User: I'm studying an antibody Fv against the phosphatase NudJ from Pseudomonadota. Target sequence: MKIERERPYLAIYCIVRNGDKVLMLQRSNTGYADGKWSFPAGHVDEGESLTCAASRELKEETGLDLAQSDWIFRTIMHRRTADRRIIDVFMEATNWQGRPVNTEPYKCSALEFISPANASIELVDYITPVFHSLSENVVENYLEWGWGNNND
Starting design, heavy and light chains: VH: QVQLEQSGAEVKKPGSSVKVSCKASGPSFWDDSISWVRQAPGQGLEWMGRIDPERGSANYAQKFQGRVTFTADKSTATSYMELRSLKSEDTAVYYCARGADGDDFLVMVVWGLGTTVTVSS VL: DIVMTQSPLSLPVIPGEPASISCRSSQSGKMDNGLQYLDWYLQKPGQSPQLLIYLASNRFSGVPDRFSGSGSGTDFTLTISRVEAEDVGVYYCLQRQSIPSYTFGGGTKLEIK

Backbone model:
């Protein structure tokens, strides 16, 4: 019998800095984690590279235009929910111009630059360690989230 | 706004099959799984399983293994639950439910209004 | 299969007073990251179920803050700090530790005295 191969979902997260602060959006009317903050993000489309997805998602959600060459890798998270395995790739913009605008007000109530040191921000749970690590000089390259000790 | 429209009530004889549809309003949703939950008269909720329309893969609660089939048609944004070899104890309201847009936790956020299936001899 | 036991089965409450509903799981659903795959639903008379709390303690969008969820491991509680008339219905817990072992509790009917 064939062993089924892992088929994770792939998501891209866009880190955009302005000084000490990082661009964040507040979820609204999505039906999950509404009122909580996250990076601009989305699933990678069929046939799309990670940097292509990063540029597309950032444009769709904020109006900012970045070339694929303007992204650098920060972190991968191997995330498990009850039913899904996801590879979350966090990419940081190296250069950007313009003013971000909330282009999707029907599912985003606010778009703001927020300090990673802000202890009172309500975040989507799994992005929390990545967001707060951005206030430090060293960021872990690989994180796991949702994996229990199931090897007993 | 995402809404789930279910097919109408059905009256069936023991031994037959029923196929209930669940259509999502709006564009096709590649990342949203559809769960099926039933409720017999006067009873609690019973999870039957889930289909991932993007992958076409389904998971069935053990009680229903071999008797139920979930399918999905992405072009019409419609999922189907077919329950075979019907018995009187299959008389219930059958709900479809799905997660939030872009939600990888698959919490049952949006529910259909239910489809009443009556199995009588 | 994981068995979910709810108590009480029926809960008559005076409006304005608190209410507490218990859900016990036959197995721990705790994952390495501390998340508890336990949700709470309300089914009002004649309606489809609606989500109240997900992952043990997170209020779903639009749910009043008088609803809160707590607990870990095998013991979970839904608390309503001040019951209102619109809160009547049947409350269900759901454990979702892993496919295909999802199970609902038997339900708790909340009614106004």
């Amino acid at each position: 019998m064939k062993i089924e191969r892992e088929r994770p979902y792939l998501a891209i997260y866009c880190i955009v800095r302005n000084g000490d602060k990082v661009l964040m959006l507040q979820r609204s009317n999505t039906g999950y984690a509404d009122g909580k903050w996250s990076f601009p993000a989305g699933h990678v489309d069929e046939g799309e590279s990670l940097t292509c997805a990063a540029s597309r998602e950032l444009k769709e959600e904020t109006g900012l235009d970045l070339a694929q060459s303007d992204w650098i890798f920060r972190t991968i998270m191997h995330r498990r929910t009850a039913d899904r395995r996801i590879i979350d790739v966090f990419m940081e913009a190296t250069n950007w111009q313009g003013r971000p605008v909330n282009t999707e007000p029907y599912k985003c109530s606010a778009l703001e630059f927020i300090s990673p040191a802000n202890a009172s921000i309500e975040l989507v749970d799994y992005i929390t360690p990545v967001f707060h690590s951005l206030s430090e000089n060293v960021v872990e390259n690989y994180l796991e989230w949702g994996w229990g000790n199931n090897n007993d | 706004q995402v809404q789930l429209e279910q097919s109408g009530a059905e009256v069936k004889k023991p031994g037959s099959s029923v196929k209930v549809s669940c259509k999502a309003s709006g564009p096709s949703f590649w990342d949203d799984s559809i769960s099926w939950v039933r409720q017999a008269p006067g009873q609690g909720l019973e999870w039957m399983g889930r289909i991932d329309p993007e992958r076409g893969s389904a998971n069935y609660a053990q009680k229903f293994q071999g008797r139920v089939t979930f399918t999905a048609d992405k072009s019409t944004a419609t999922s189907y639950m077919e329950l075979r070899s019907l018995k009187s104890e299959d008389t219930a309201v059958y709900y479809c439910a799905r997660g939030a847009d872009g939600d990888d936790f698959l919490v049952m956020v949006v529910w259909g209004l239910g489809t009443t299936v009556t199995v009588s001899s | 299969d994981i068995v979910m036991t709810q108590s009480p089965l029926s809960l008559p409450v005076i409006p304005g007073e608190p209410a507490s509903i218990s859900c016990r799981s036959s197995q721990s659903g705790k994952m390495d990251n501390g998340l508890q795959y336990l949700d709470w639903y309300l089914q009002k008379p004649g309606q489809s179920p609606q989500l109240l709390i997900y992952l043990a303690s997170n209020r779903f969008s639009g749910v009043p803050d008088r609803f809160s969820g707590s607990g870990s491991g095998t013991d979970f509680t839904l608390t309503i700090s001040r019951v209102e008339a619109e809160d009547v219905g049947v409350y269900y817990c759901l454990q979702r530790q892993s496919i295909p072992s999802y199970t609902f509790g038997g339900g708790t009917k909340l009614e106004i005295k």
How does it sit, and how far can I trust the answer?

Reply: Everything here, structures and outcomes alike, is a plausible but unverified prediction from a structural model, not a measurement. Numbering simply runs along each chain. In the modelled pose, heavy R50 forms a salt bridge with target D83, and heavy D104 forms others with target R79 and R84. Heavy D52 hydrogen-bonds to target Y9, while heavy R55 lies over target R7 and Y9, close to R7's like charge. On the light chain, M31 rests on target R80, Y37 covers target T81 and A82, and Y102 hydrogen-bonds to target D83.

User: The first round puts aromatics into two heavy-chain loops: E54→Y in CDR-H2 + G102→W in CDR-H3. How does that pair do?

Reply: It ranks far lower than the start, which remains the running best. Neither original residue has a steady target contact, and the model settles on no reliable placement for the new ones. The contacts therefore don't explain the drop, or say which edit matters more.

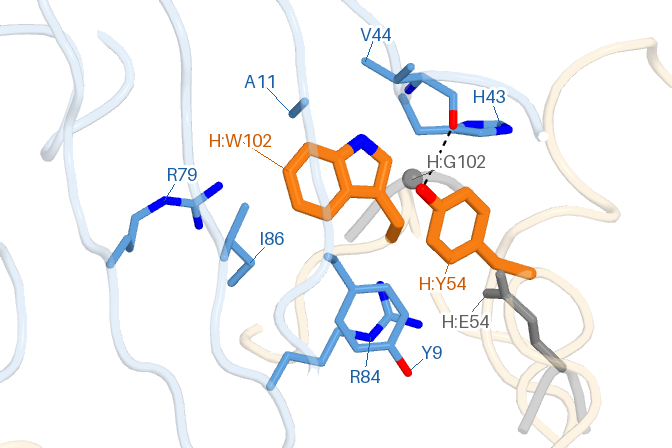
Heavy E54→Y and G102→W near target Y9, A11, H43 and V44, with the old side chains gray, the new ones orange and the target's residues blue. These views use one predicted model apiece and draw its polar contacts as dashes; only those that persist from model to model count as bonds in the text.

User: Next, four edits: heavy D103→F in CDR-H3, with light D32→Y, F60→Y and I99→F. What happens?

Reply: This is a poorer predicted binder, so none of the four is kept. Beforehand, heavy D103 touches target Y32 and light F60 covers target G31, while light D32 and I99 only graze target G148 and D83. The new side chains have no dependable pose. Swapping two acids for aromatics may cost useful charge near this arginine-rich surface, but the round can't separate the four.

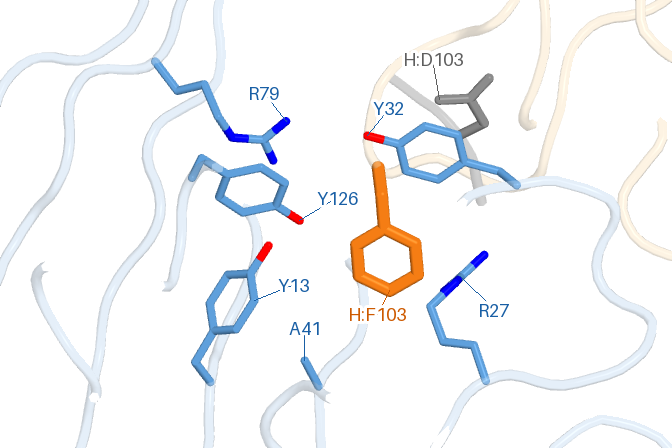
Heavy D103→F, laid onto the earlier pose, near target Y13, R27, Y32 and R79.

User: What about heavy R55→S in CDR-H2 + light Y37→R in CDR-L1?

Reply: Computed binding goes down sharply, and the running best is still the start. Heavy R55 had hydrogen-bonded to the backbone of target R7 and covered R7 and Y9; light Y37 had covered target T81 and A82. Serine is probably too small to replace the first contact, and arginine brings positive charge close to target R80. Neither edit is tested alone.

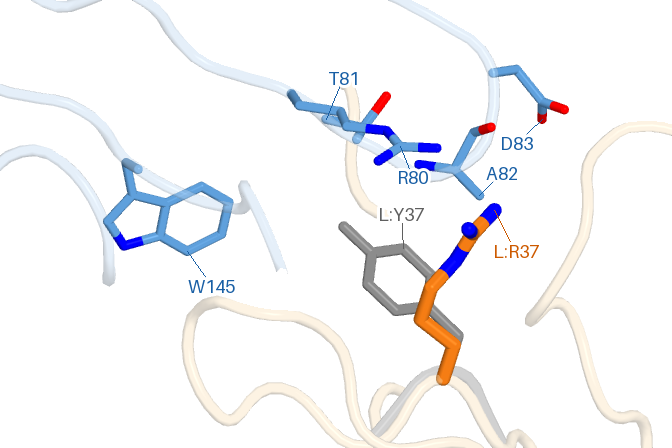
Light Y37→R, laid onto the earlier pose, near target R80, T81, A82 and D83.

User: And two CDR-L3 edits, light I99→A + Y102→N?

Reply: The modelled interaction is essentially unchanged, and the running best stays put. Y102's hydrogen bond to target D83 disappears, as does I99's faint contact with the same residue. Elsewhere, heavy S33 gains a hydrogen bond to target R84 and light M31 reaches target A82, which may offset the loss.

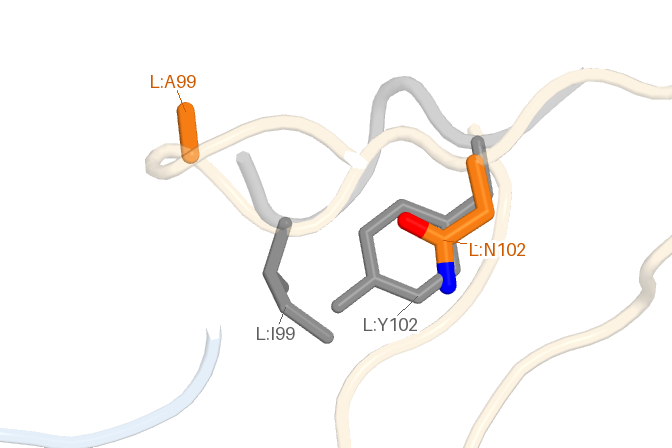
Light Y102→N and I99→A, with the old binder laid onto the new pose and no target residue close enough to be drawn.

User: Now a mixed set: heavy S28→G and L106→I, light M31→F and N33→D. Does it help?

Reply: Yes, it ranks higher, and all four edits carry forward as the new running best. Light F31 now covers target R80, T81 and A82, where M31 reached only R80; a broad aromatic ring plausibly suits that patch. Light D33 makes only light contact around target R80 and G146, heavy I106 gives up L106's contacts with target D83 and R84, and heavy G28 touches nothing steadily. The whole pose shifts, so credit stays shared.

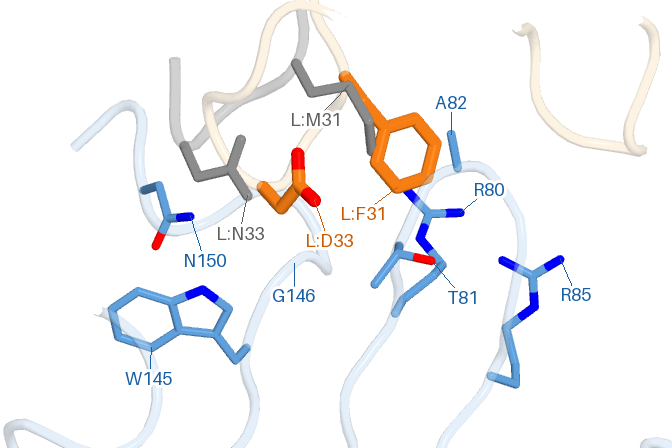
Light M31→F and N33→D, with the old binder laid onto the new pose, near target R80, T81, A82 and W145.

User: From there, light Y37→W + R59→F?

Reply: The pair is predicted to impair binding badly, so both revert. Y37 now sits against target A82, and R59 just reaches target G31. Tryptophan is aromatic too, so losing aromaticity can't be the explanation; its extra bulk may be awkward there. With no reliable pose for either newcomer, that remains a guess.

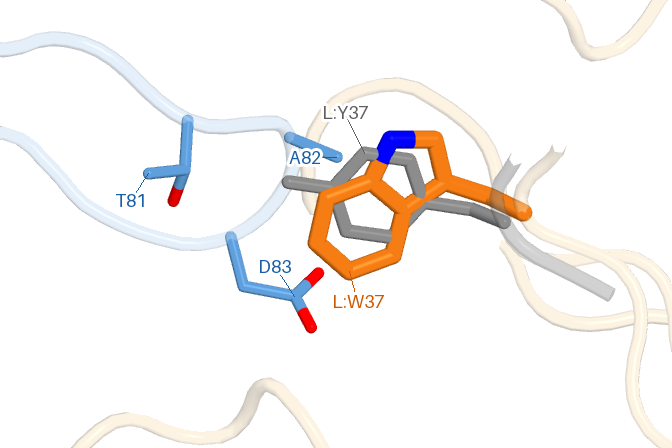
Light Y37→W near target T81, A82 and D83.

User: Try heavy R55→M + light Y37→N.

Reply: The result is a much poorer predicted binder, and the running best holds. In the new pose, R55's backbone hydrogen-bonds to target R7 while its side chain covers R7 and Y9. Light Y37 still sits on target A82, a contact that small, polar asparagine would probably fill less well. Methionine's own effect is hidden by its partner.

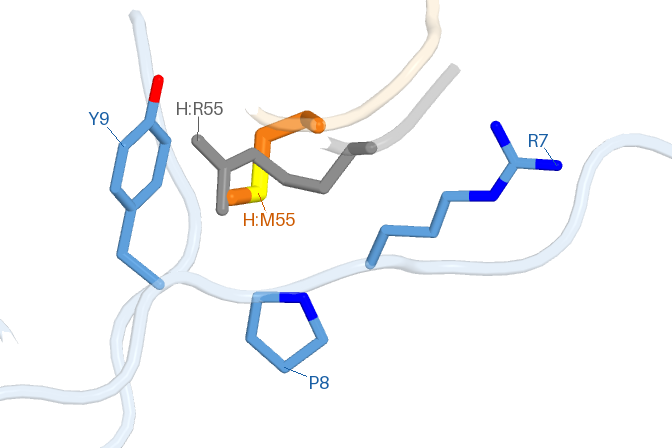
Heavy R55→M near target R7, P8 and Y9.

User: Heavy R50→N, light D32→E and light D33→S come together next. How do they do?

Reply: They rank far lower and are dropped. Light D32 has a salt bridge with target R80 and rests on target G146 and G148. Glutamate keeps the charge but is longer, so it may not fit the same spot. Heavy R50→N also removes a positive charge near target D83, and D33→S a negative one near R80. Any of the three could be responsible.

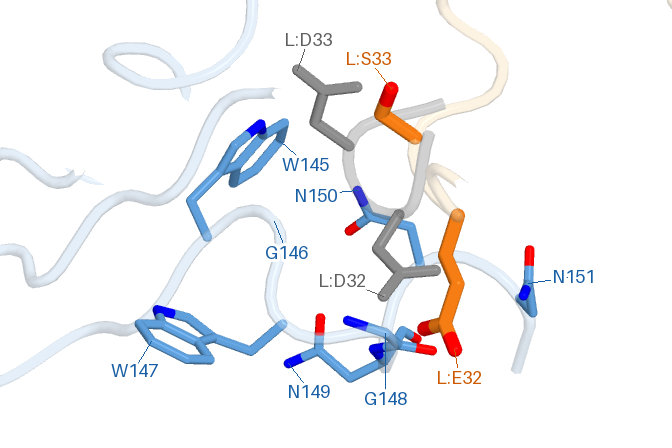
Light D32→E and D33→S, laid onto the earlier pose, near target W145, G146, W147 and G148.

User: Heavy F105→D in CDR-H3 + light D33→V?

Reply: Computed binding goes down heavily, and neither edit is kept. F105 lies against target T81, and aspartate swaps that greasy surface for a charge. Valine, in turn, removes the charge of light D33 near target R80. Either change could hurt, and the model gives no firm pose to decide between them.

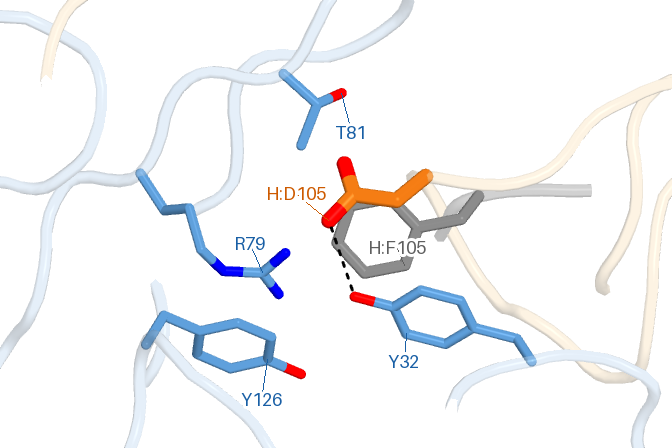
Heavy F105→D near target Y32, R79, T81 and Y126.

User: The same two heavy loops again: R55→L + F105→P?

Reply: The modelled interaction gets stronger, and both edits join the running best. L55 keeps the backbone hydrogen bond to target R7 and covers R7, P8 and Y9, one residue more than before. An uncharged, greasy side chain plausibly suits this spot beside R7. P105 moves from target T81 to Y32. The edits arrive together, so neither is proven alone.

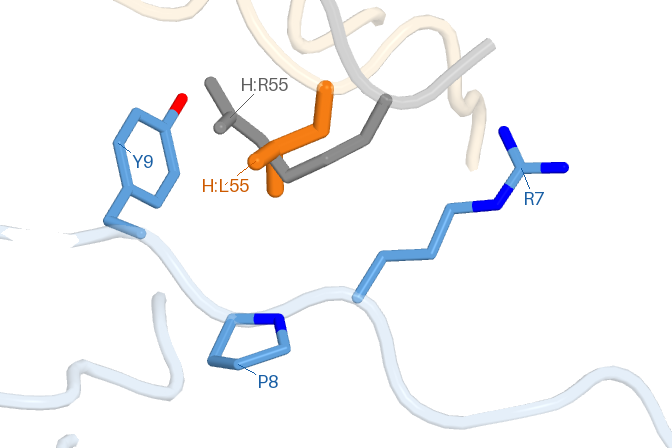
Heavy R55→L near target R7, P8 and Y9.

User: What do heavy D52→W, heavy D101→S and light Y102→F do?

Reply: This trio ranks far lower, and the running best is unchanged. All three positions hold polar links: D52 hydrogen-bonds to target Y9, D101 has a salt bridge with target K107, and Y102 hydrogen-bonds to target D83. Tryptophan and serine lack the acid's charge, and phenylalanine lacks tyrosine's hydroxyl, so lost polar contacts are a likely cause.

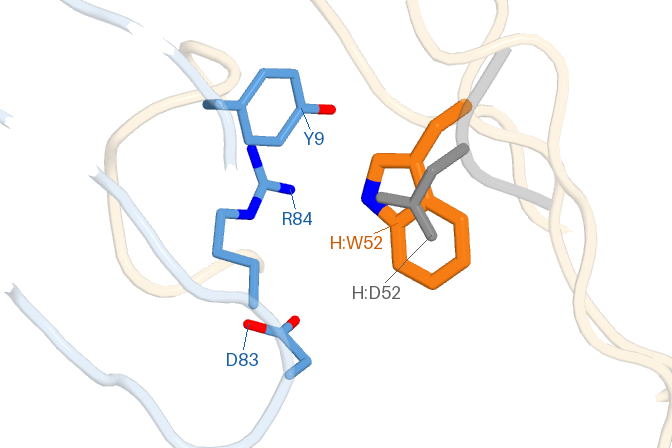
Heavy D52→W near target Y9, D83 and R84.

User: Heavy E54→Y returns, now with G56→D beside it. Any different?

Reply: This time it is a better predicted binder, and both edits carry forward. E54 already touches target Y9 and H43 and hydrogen-bonds to H43. Y54 keeps the coverage and hydrogen-bonds instead to the backbone of target L10 and V44, a job that suits a ring with a hydroxyl. D56 retains G56's backbone hydrogen bond to target R7, where its negative charge may also be welcome.

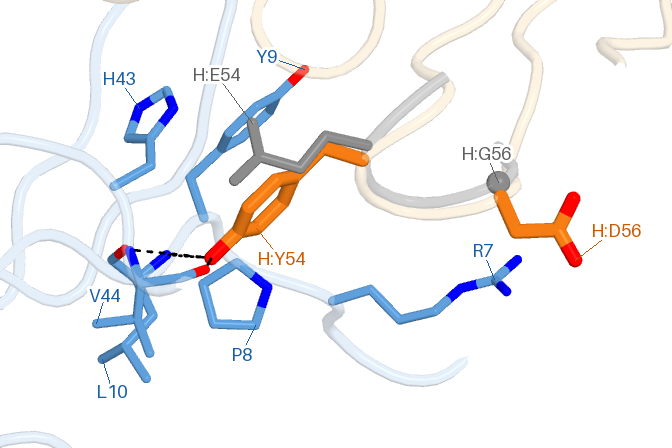
Heavy E54→Y and G56→D near target R7, Y9, L10, H43 and V44.

User: Light F31→I + Y37→R?

Reply: The pair is predicted to impair binding severely, so F31 and Y37 stay. I31 keeps only target A82, losing F31's hold on R80 and T81, probably because it is smaller and not aromatic. R37 still rests on A82. The pose shifts, and even a new salt bridge from heavy R50 to target D83 doesn't rescue the ranking.

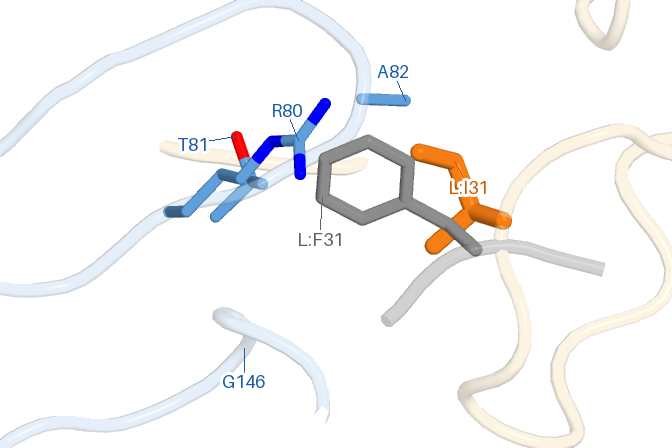
Light F31→I near target R80, T81, A82 and G146.

User: Heavy G102→W is back as well, with light Q97→V and I99→P. And now?

Reply: It ranks higher, and all three edits enter the running best. W102 keeps the glycine's backbone hydrogen bond to target R84 and adds broad contact with A11, A41, G42 and H43, a good match for a large aromatic. Light V97 and P99 do little at the surface. Heavy D32 also gains a salt bridge with target R84, though heavy D103 lets go of H43.

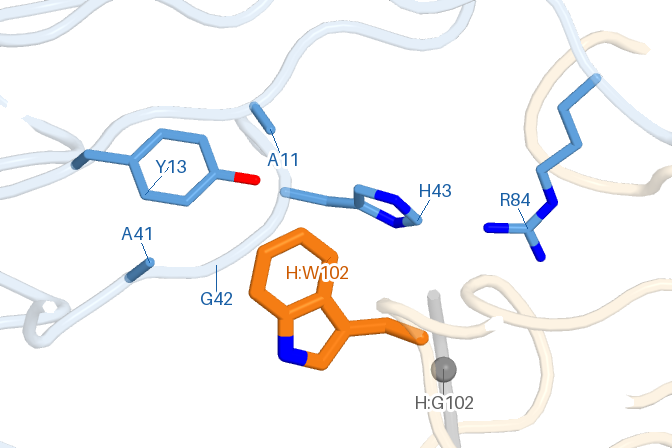
Heavy G102→W near target A11, A41, G42, H43 and R84.

User: Heavy S57→E in CDR-H2 + light D32→S?

Reply: Computed binding goes down a great deal, and both edits are rejected. E57 does gain a salt bridge with target R85, but S32 trades D32's salt bridge with target R80 for a hydrogen bond, probably a weaker hold. Heavy Y54 also loses its bond to the backbone of target V44. The new salt bridge evidently doesn't compensate.

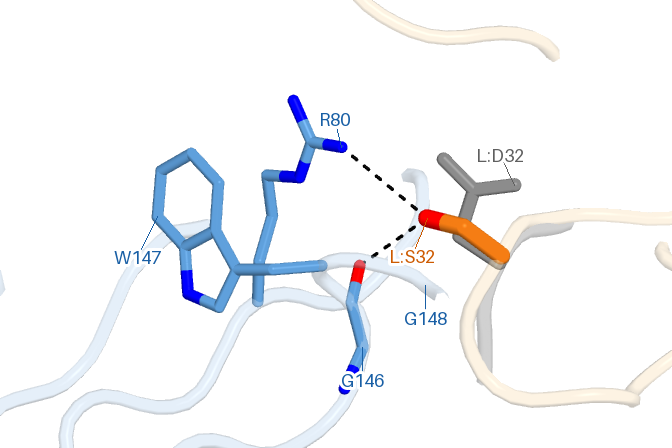
Light D32→S near target R80, G146, W147 and G148.

User: So which design comes out on top?

Reply: The running best from the G102→W round, predicted to be a far better binder than the start. It carries heavy S28→G, E54→Y, R55→L, G56→D, G102→W, F105→P and L106→I, plus light M31→F, N33→D, Q97→V and I99→P.
Overall best, heavy and light chains: VH: QVQLEQSGAEVKKPGSSVKVSCKASGPGFWDDSISWVRQAPGQGLEWMGRIDPYLDSANYAQKFQGRVTFTADKSTATSYMELRSLKSEDTAVYYCARGADWDDPIVMVVWGLGTTVTVSS VL: DIVMTQSPLSLPVIPGEPASISCRSSQSGKFDDGLQYLDWYLQKPGQSPQLLIYLASNRFSGVPDRFSGSGSGTDFTLTISRVEAEDVGVYYCLQRVSPPSYTFGGGTKLEIK

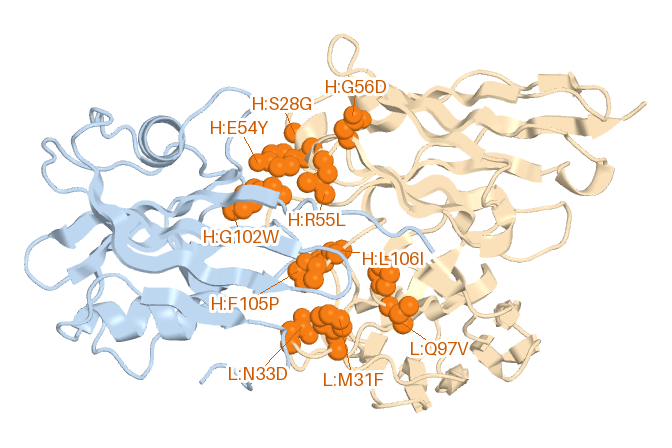
The whole final complex, with the target pale blue, the binder pale orange and the side chains that differ from the start as orange spheres.

User: What does this target want from a binder, then?

Reply: The predictions favor acids facing its arginines and lysine: light D32 at target R80, heavy D32 at R84, heavy D101 at K107 and heavy D103 at R27. Every change tried at light D32 ranks lower, even glutamate, though always in company. Heavy D52 is best left to hydrogen-bond with target Y9, and heavy R50 to stay near D83.

Aromatics are favored where they can spread out: heavy W102 over A11 to H43, heavy Y54 by Y9 and H43, and light F31 over R80 to A82. Context matters, since Y54 and W102 fail together at first, then each appears in an improved set later. At heavy 55, leucine fits beside R7 and Y9, while serine and methionine appear only in failing pairs.

Light Y37 deserves caution: arginine, tryptophan and asparagine all accompany large drops, though never alone. Also avoid an acid at heavy 105, where proline is tolerated, and don't expect one added salt bridge, as with heavy S57→E, to make up for contacts lost elsewhere.